Researcher: The target is a DUF1993 domain-containing protein from Tateyamaria: MDLYDATIPPLKRLTDAVGRLLDCLDDPARLEERLAPDSFTAAEHFCVALGYVARTVMPLMGDEVPEMPMDTDPGAILALAHDMRFLLDQLDRSALDGAERRKISHVAGEAELTQTGRDYALLYALPNAQFHLTLAYATVRMAGARVGKGDLDGFHIYSPGTSLVSDTPLN

The starting design is an 82-residue minibinder: MKLSKEEIEKAEEKFLKFFENFFRRFRKSNQKEVEKVSEKGGDEEKRRALRIFVKALYNQLKIYRKFKKAFLEILEEFSKIK

Modelled complex:
């Protein structure tokens, strides 16, 4: 599997998941919730996850990515998802020519890292994009949103009312 | 006269809707430029167009946030008029 096939379809699915999860929200206030006092809000997690679209593909094209301004309004997040999807739709396979072995230097927190484009994308950027998407999902779900794994991954299907855990008490 | 909390929230919603529509037009224009280059350009021109698209997108987000902040500050000042 070449780098394009390993990165672009997963990123497209990430942008679709953001739209799907936002559509499931009955109350936009759930986006303001956090898992812990020192955690991002769900809205911030969604924004950062979408920012990883550009943070993945631009270094693979040999470019620096500008710092993304964060706008946590629900309409702004959806618009960002659409624009990131447009970016991915316009990116053809040849845009990533030479990316797999290109050395990419970046900073993760205080760590200075240099990785090949393959390791950067598959070991750093995609896992971090998924981390933020998953935490956004978990945050809105804990806040009361009726979302399930299929809403996140786009693959699972459950019958209405299905519970994945037993609630039967042991006396 | 002092604006109520509800009047401030309603004015904020109208402002956000207005600017969302305004910047949507710029985003569509940026996308159209990328499509033109993608139809005619070589690989280097396509990469450059995508780089410009991301830069334009982030600059527009920055401008929108600055306008939103400035407008909310004006509404707050009006809420203090006696």

What is the site like?

Modeller: Every structure and outcome here is a prediction, and none comes from measurement. The target offers a hydrophobic patch, including Met58, Pro66, Pro69, Phe86 and Leu87, with acidic residues nearby: Asp63, Glu67, Asp71, Asp73 and Asp83. The binder lays its second helix across this surface, while its first helix reaches Asp83, Phe86 and Gln90.

Researcher: What does R65A/K68R do?

Modeller: Computed binding drops sharply, leaving no reliable pose. Binder Arg65 originally lies against the target loop from Pro69 to Asp71 and hydrogen-bonds to the Met70 backbone, while Lys68 pairs with Asp71 and Asp73. Alanine may be too short to reach that loop, though the two effects aren't separated here.

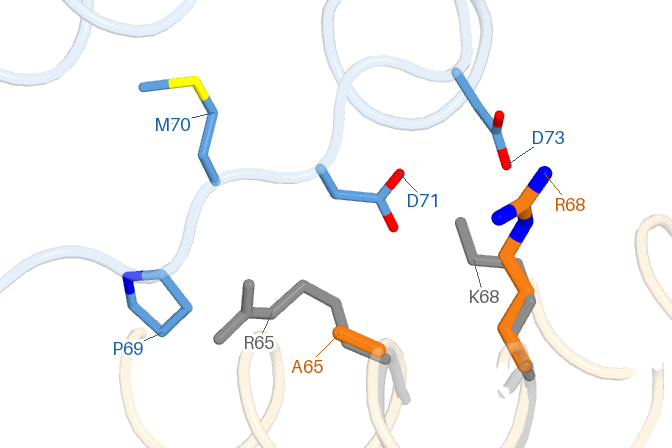
R65A/K68R overlaid on the starting pose, with old side chains gray, new ones orange, and target Pro69, Met70, Asp71 and Asp73 blue. Throughout, dashed lines are the polar contacts of just the one model drawn; the text counts only contacts that most of the models share.

Researcher: And V54F?

Modeller: It is a much poorer predicted binder. Binder Val54 nestles among target Met58, Pro66 and Leu87. The candidate cannot be placed with confidence, perhaps because a bulky ring disturbs how the helix sits there.

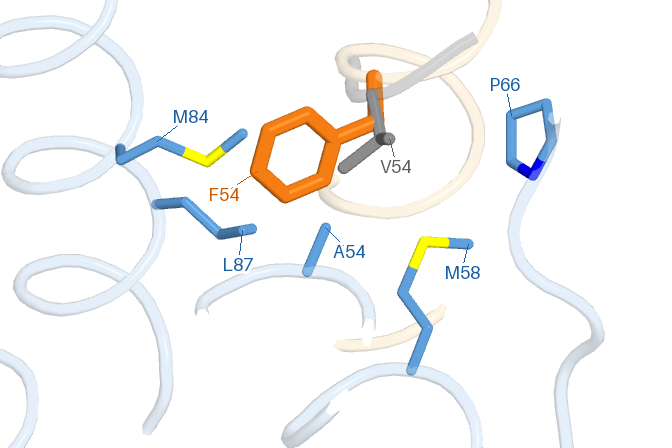
V54F superimposed on the starting pose, near target Met58, Pro66 and Leu87.

Researcher: What about Q31K/V54F?

Modeller: Computed binding again falls steeply, with no dependable pose. Besides replacing the valine, this removes binder Gln31, which hydrogen-bonds to target Asp83 and touches Phe86. V54F is already damaging alone, so the lysine's share is unclear.

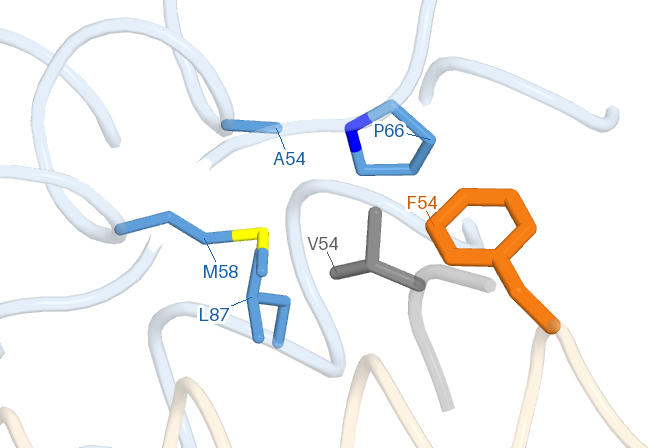
V54F from this pair, overlaid on the starting pose beside target Ala54, Met58, Pro66 and Leu87.

Researcher: How does I52Q fare?

Modeller: Computed binding goes up, and this becomes the current lead. Neither isoleucine nor glutamine at this second-helix position keeps in touch with the target, so the contacts don't explain the gain.

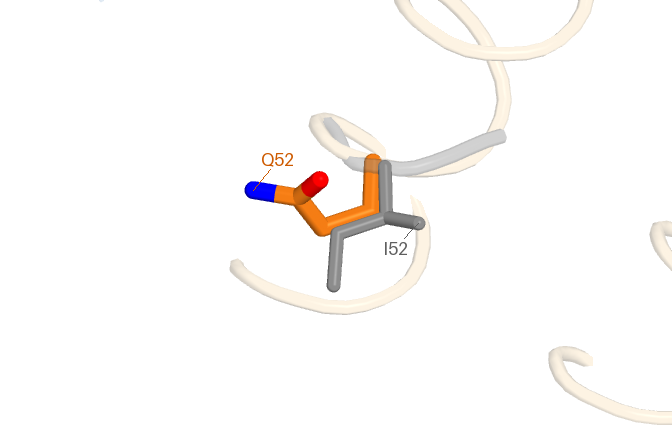
I52Q, with no target residue near enough to draw.

Researcher: Suppose we add K68R/S79A.

Modeller: Computed binding is essentially unchanged, so neither substitution is kept. Binder Arg68 retains the salt bridge to target Asp71 but simply rests against Asp73. Binder position 79 has no lasting contact either way. This tolerance suggests that R65A is the costly half of R65A/K68R.

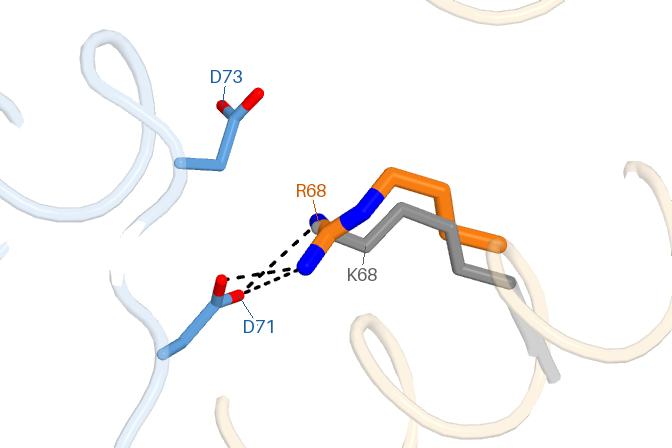
K68R beside target Asp71 and Asp73.

Researcher: What happens with Y58K/R65V?

Modeller: This is a better predicted binder and becomes the current lead, retaining I52Q. Binder Tyr58 spreads over target residues Pro66 to Pro69 and Met84, whereas lysine keeps Pro69 and forms a salt bridge with Glu67. Binder Val65 touches Asp71 and Asp73, replacing arginine's contact with Pro69 and hydrogen bond to Met70.

Elsewhere, binder Leu61 reaches target Leu80 and Lys46 bonds to the Gln90 backbone, while binder Ser38 and Asp43 lose hydrogen bonds. The new charge pair plausibly suits this acidic loop, but neither substitution can be credited alone.

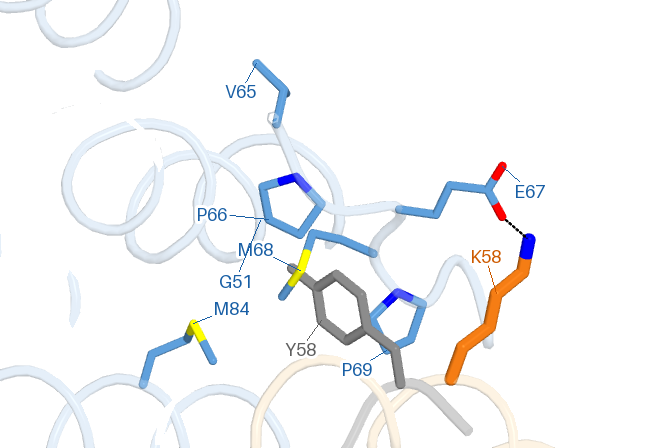
Y58K with target Pro66, Glu67, Met68, Pro69 and Met84.

Researcher: How does R27M/L57N compare?

Modeller: Computed binding is far lower, and no convincing pose emerges. In the current lead, binder Arg27 forms a salt bridge with target Asp83, and Leu57 lies against Pro69 and Asp83. Methionine removes the charge and asparagine makes a nonpolar contact polar, so either could be responsible.

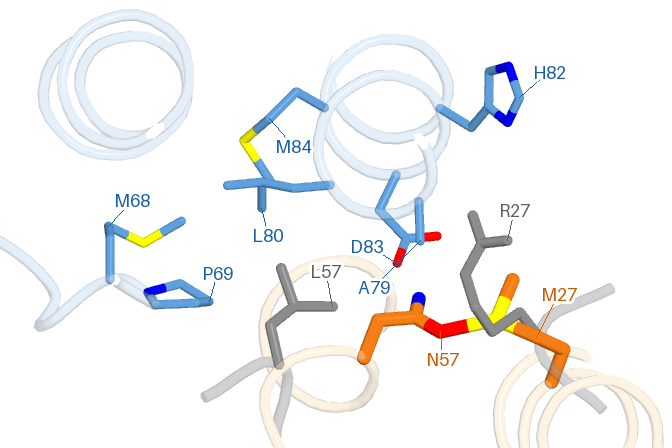
R27M/L57N overlaid on the current lead's pose, near target Pro69, Ala79 and Asp83.

Researcher: What about Q31K alone?

Modeller: It makes a far poorer predicted binder. Lysine loses glutamine's hold on target Asp83 and Phe86, the binder shifts, and its Lys58 parts from Glu67. A nearby acid apparently doesn't guarantee a salt bridge, and the neutral amide may simply fit better.

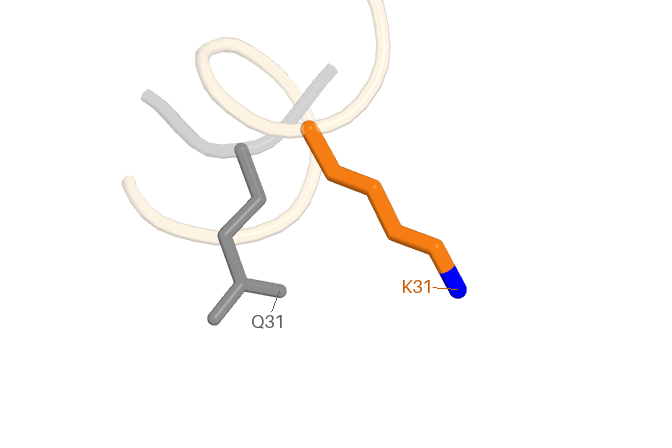
Q31K with the old binder superimposed on the new pose, and no target residue within drawing range.

Researcher: And Q31K/V54F on the current lead?

Modeller: Computed binding goes down heavily, with no trustworthy pose. Binder Val54 now sits among target Ala54, Met58, Pro66, Met68 and Leu87. This candidate alters that packing and removes the Gln31 amide, and each substitution also does harm separately.

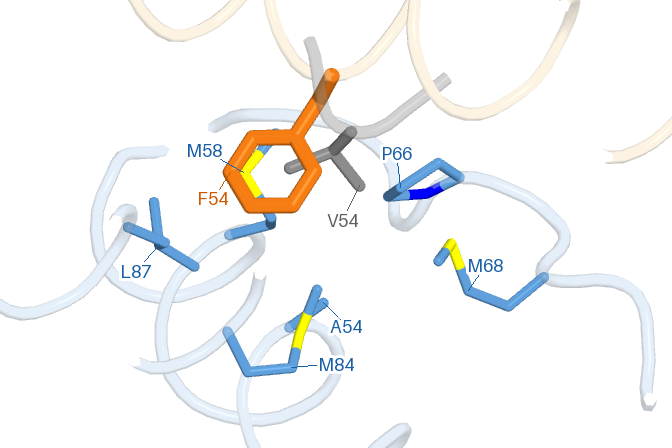
V54F from this pair, with target Ala54, Met58, Pro66, Met68 and Leu87.

Researcher: What does V54F/L61F give?

Modeller: A much poorer predicted binder, although both rings find contacts. Binder Phe54 gains target Val57 and Met84 but loses Pro66 and Met68. Phe61 keeps leucine's partners, Pro69, Ala76 and Leu80, and adds Ala79. Meanwhile, binder Lys46 leaves Gln90 and Tyr64 leaves Gly75, so accommodating the extra bulk may cost contacts along the helix.

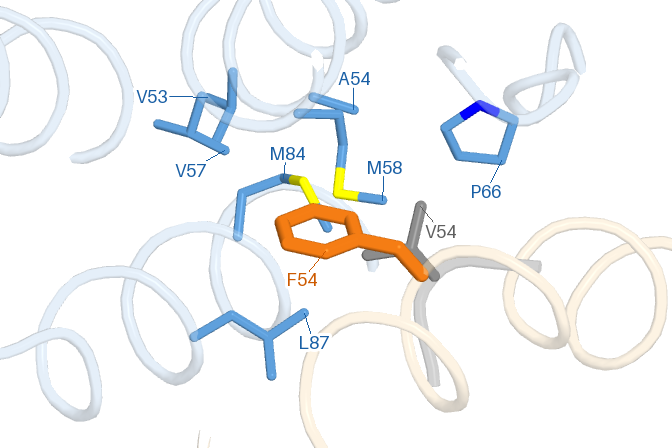
V54F from V54F/L61F, among target Val57, Met58, Met84 and Leu87.

Researcher: How about R47A/L57W?

Modeller: Computed binding plunges, and the placement becomes uncertain. Alanine cannot make binder Arg47's salt bridge to target Asp63, and tryptophan may crowd the spot where Leu57 meets Pro69 and Asp83. Their separate costs are unknown.

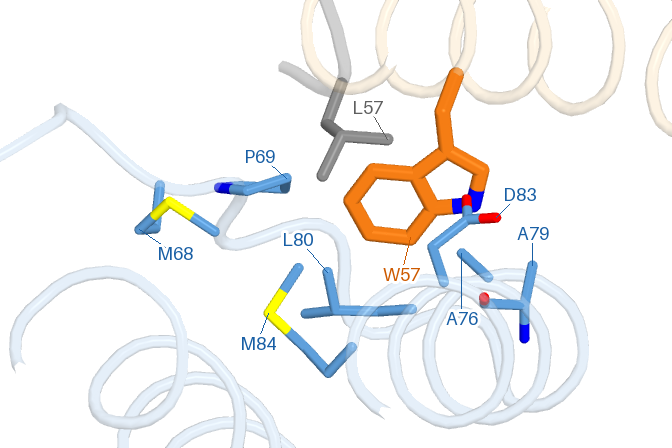
L57W overlaid on the current lead's pose, near target Pro69, Leu80 and Asp83.

Researcher: What is the effect of R51K?

Modeller: There is a large fall in computed binding, with no reliable pose. Binder Arg51 both leans on target Asp63 and forms a salt bridge with it. Lysine keeps the charge, which suggests that arginine's reach or its broad guanidinium group matters.

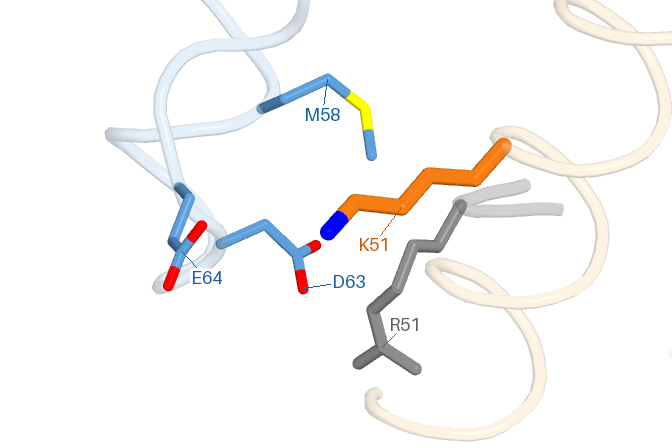
R51K superimposed on the current lead's pose, beside target Met58, Asp63 and Glu64.

Researcher: And V54S/K68H?

Modeller: This candidate is a far poorer predicted binder and has no clear placement. Serine puts a hydroxyl where binder Val54 fills a hydrophobic hollow, while mostly neutral histidine probably weakens Lys68's pairing with target Asp73. Both could contribute.

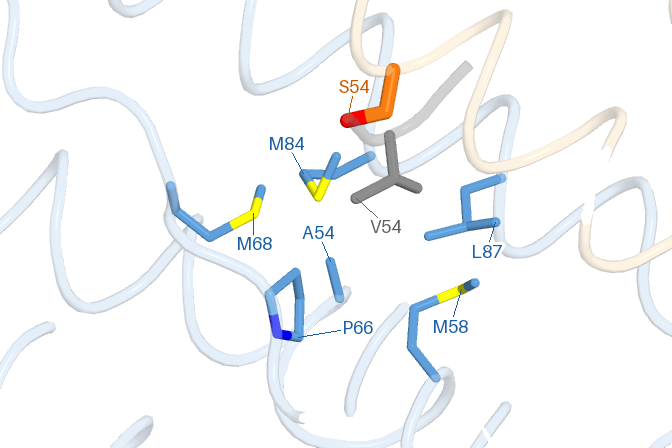
V54S overlaid on the current lead's pose, among target Met58, Pro66, Met68 and Leu87.

Researcher: Where does R27T/L61E land?

Modeller: Far below the current lead in computed binding. Binder Thr27 only grazes target Asp83, where arginine makes a salt bridge. Glu61 gives up leucine's contacts with Ala76 and Leu80 and hydrogen-bonds to the backbone of Met70 and Asp71. The binder moves, and its Lys58 loses Glu67 and Pro69. The new bonds apparently don't repay those losses.

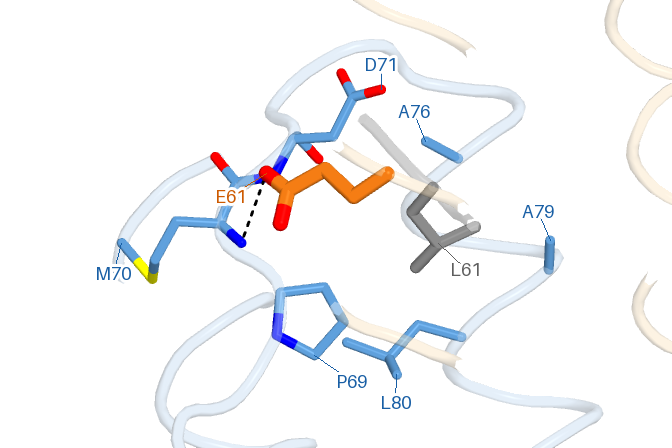
L61E with target Pro69, Met70, Asp71, Ala76 and Leu80.

Researcher: What about Q31L/F53H?

Modeller: Computed binding declines greatly, leaving the pose unresolved. Binder Gln31 and Phe53 both meet target Asp83 and Phe86. Leucine cannot supply the amide's hydrogen bond, and histidine is smaller and more polar than phenylalanine, so either may weaken this shared patch.

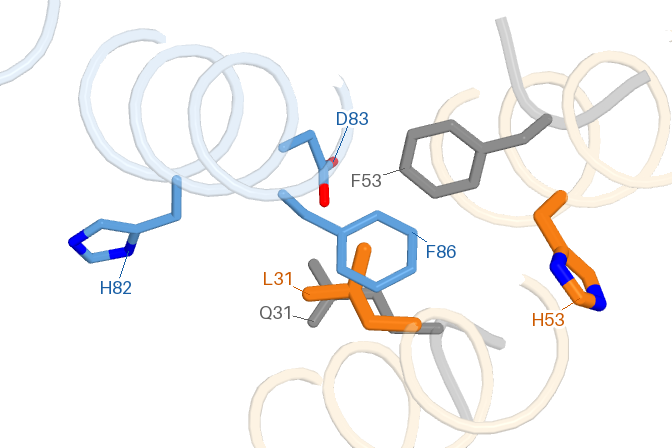
Q31L/F53H overlaid on the current lead's pose, beside target His82, Asp83 and Phe86.

Researcher: Which design is best overall?

Modeller: The best predicted binder carries I52Q/Y58K/R65V and has a confidently modelled interface: MKLSKEEIEKAEEKFLKFFENFFRRFRKSNQKEVEKVSEKGGDEEKRRALRQFVKALKNQLKIYVKFKKAFLEILEEFSKIK

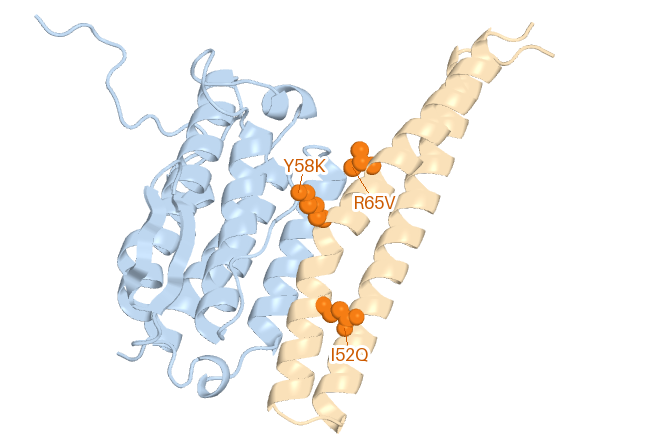
The final complex, with the target pale blue, the binder pale orange and the I52Q/Y58K/R65V side chains as orange spheres.

Researcher: So what does this target want from a binder?

Modeller: The predictions favor a compact hydrophobic center flanked by well-placed polar partners for the target's acids. Single substitutions make the clearest case for binder Val54 in the hollow by Met58 and Leu87, Arg51 against Asp63, and Gln31 against Asp83. Gln52 also helps, for reasons that remain unclear.

Paired substitutions give less certain support for nonpolar Phe53, Leu57 and Leu61, for Arg27 and Arg47 facing target Asp83 and Asp63, and for Lys58 facing Glu67 in combination with Val65. Binder position 68 appears to accept either lysine or arginine.

The predictions argue against phenylalanine at 54 and lysine at 31 or 51, and more tentatively against making the central packing residues bulkier or polar, or removing the charges around them.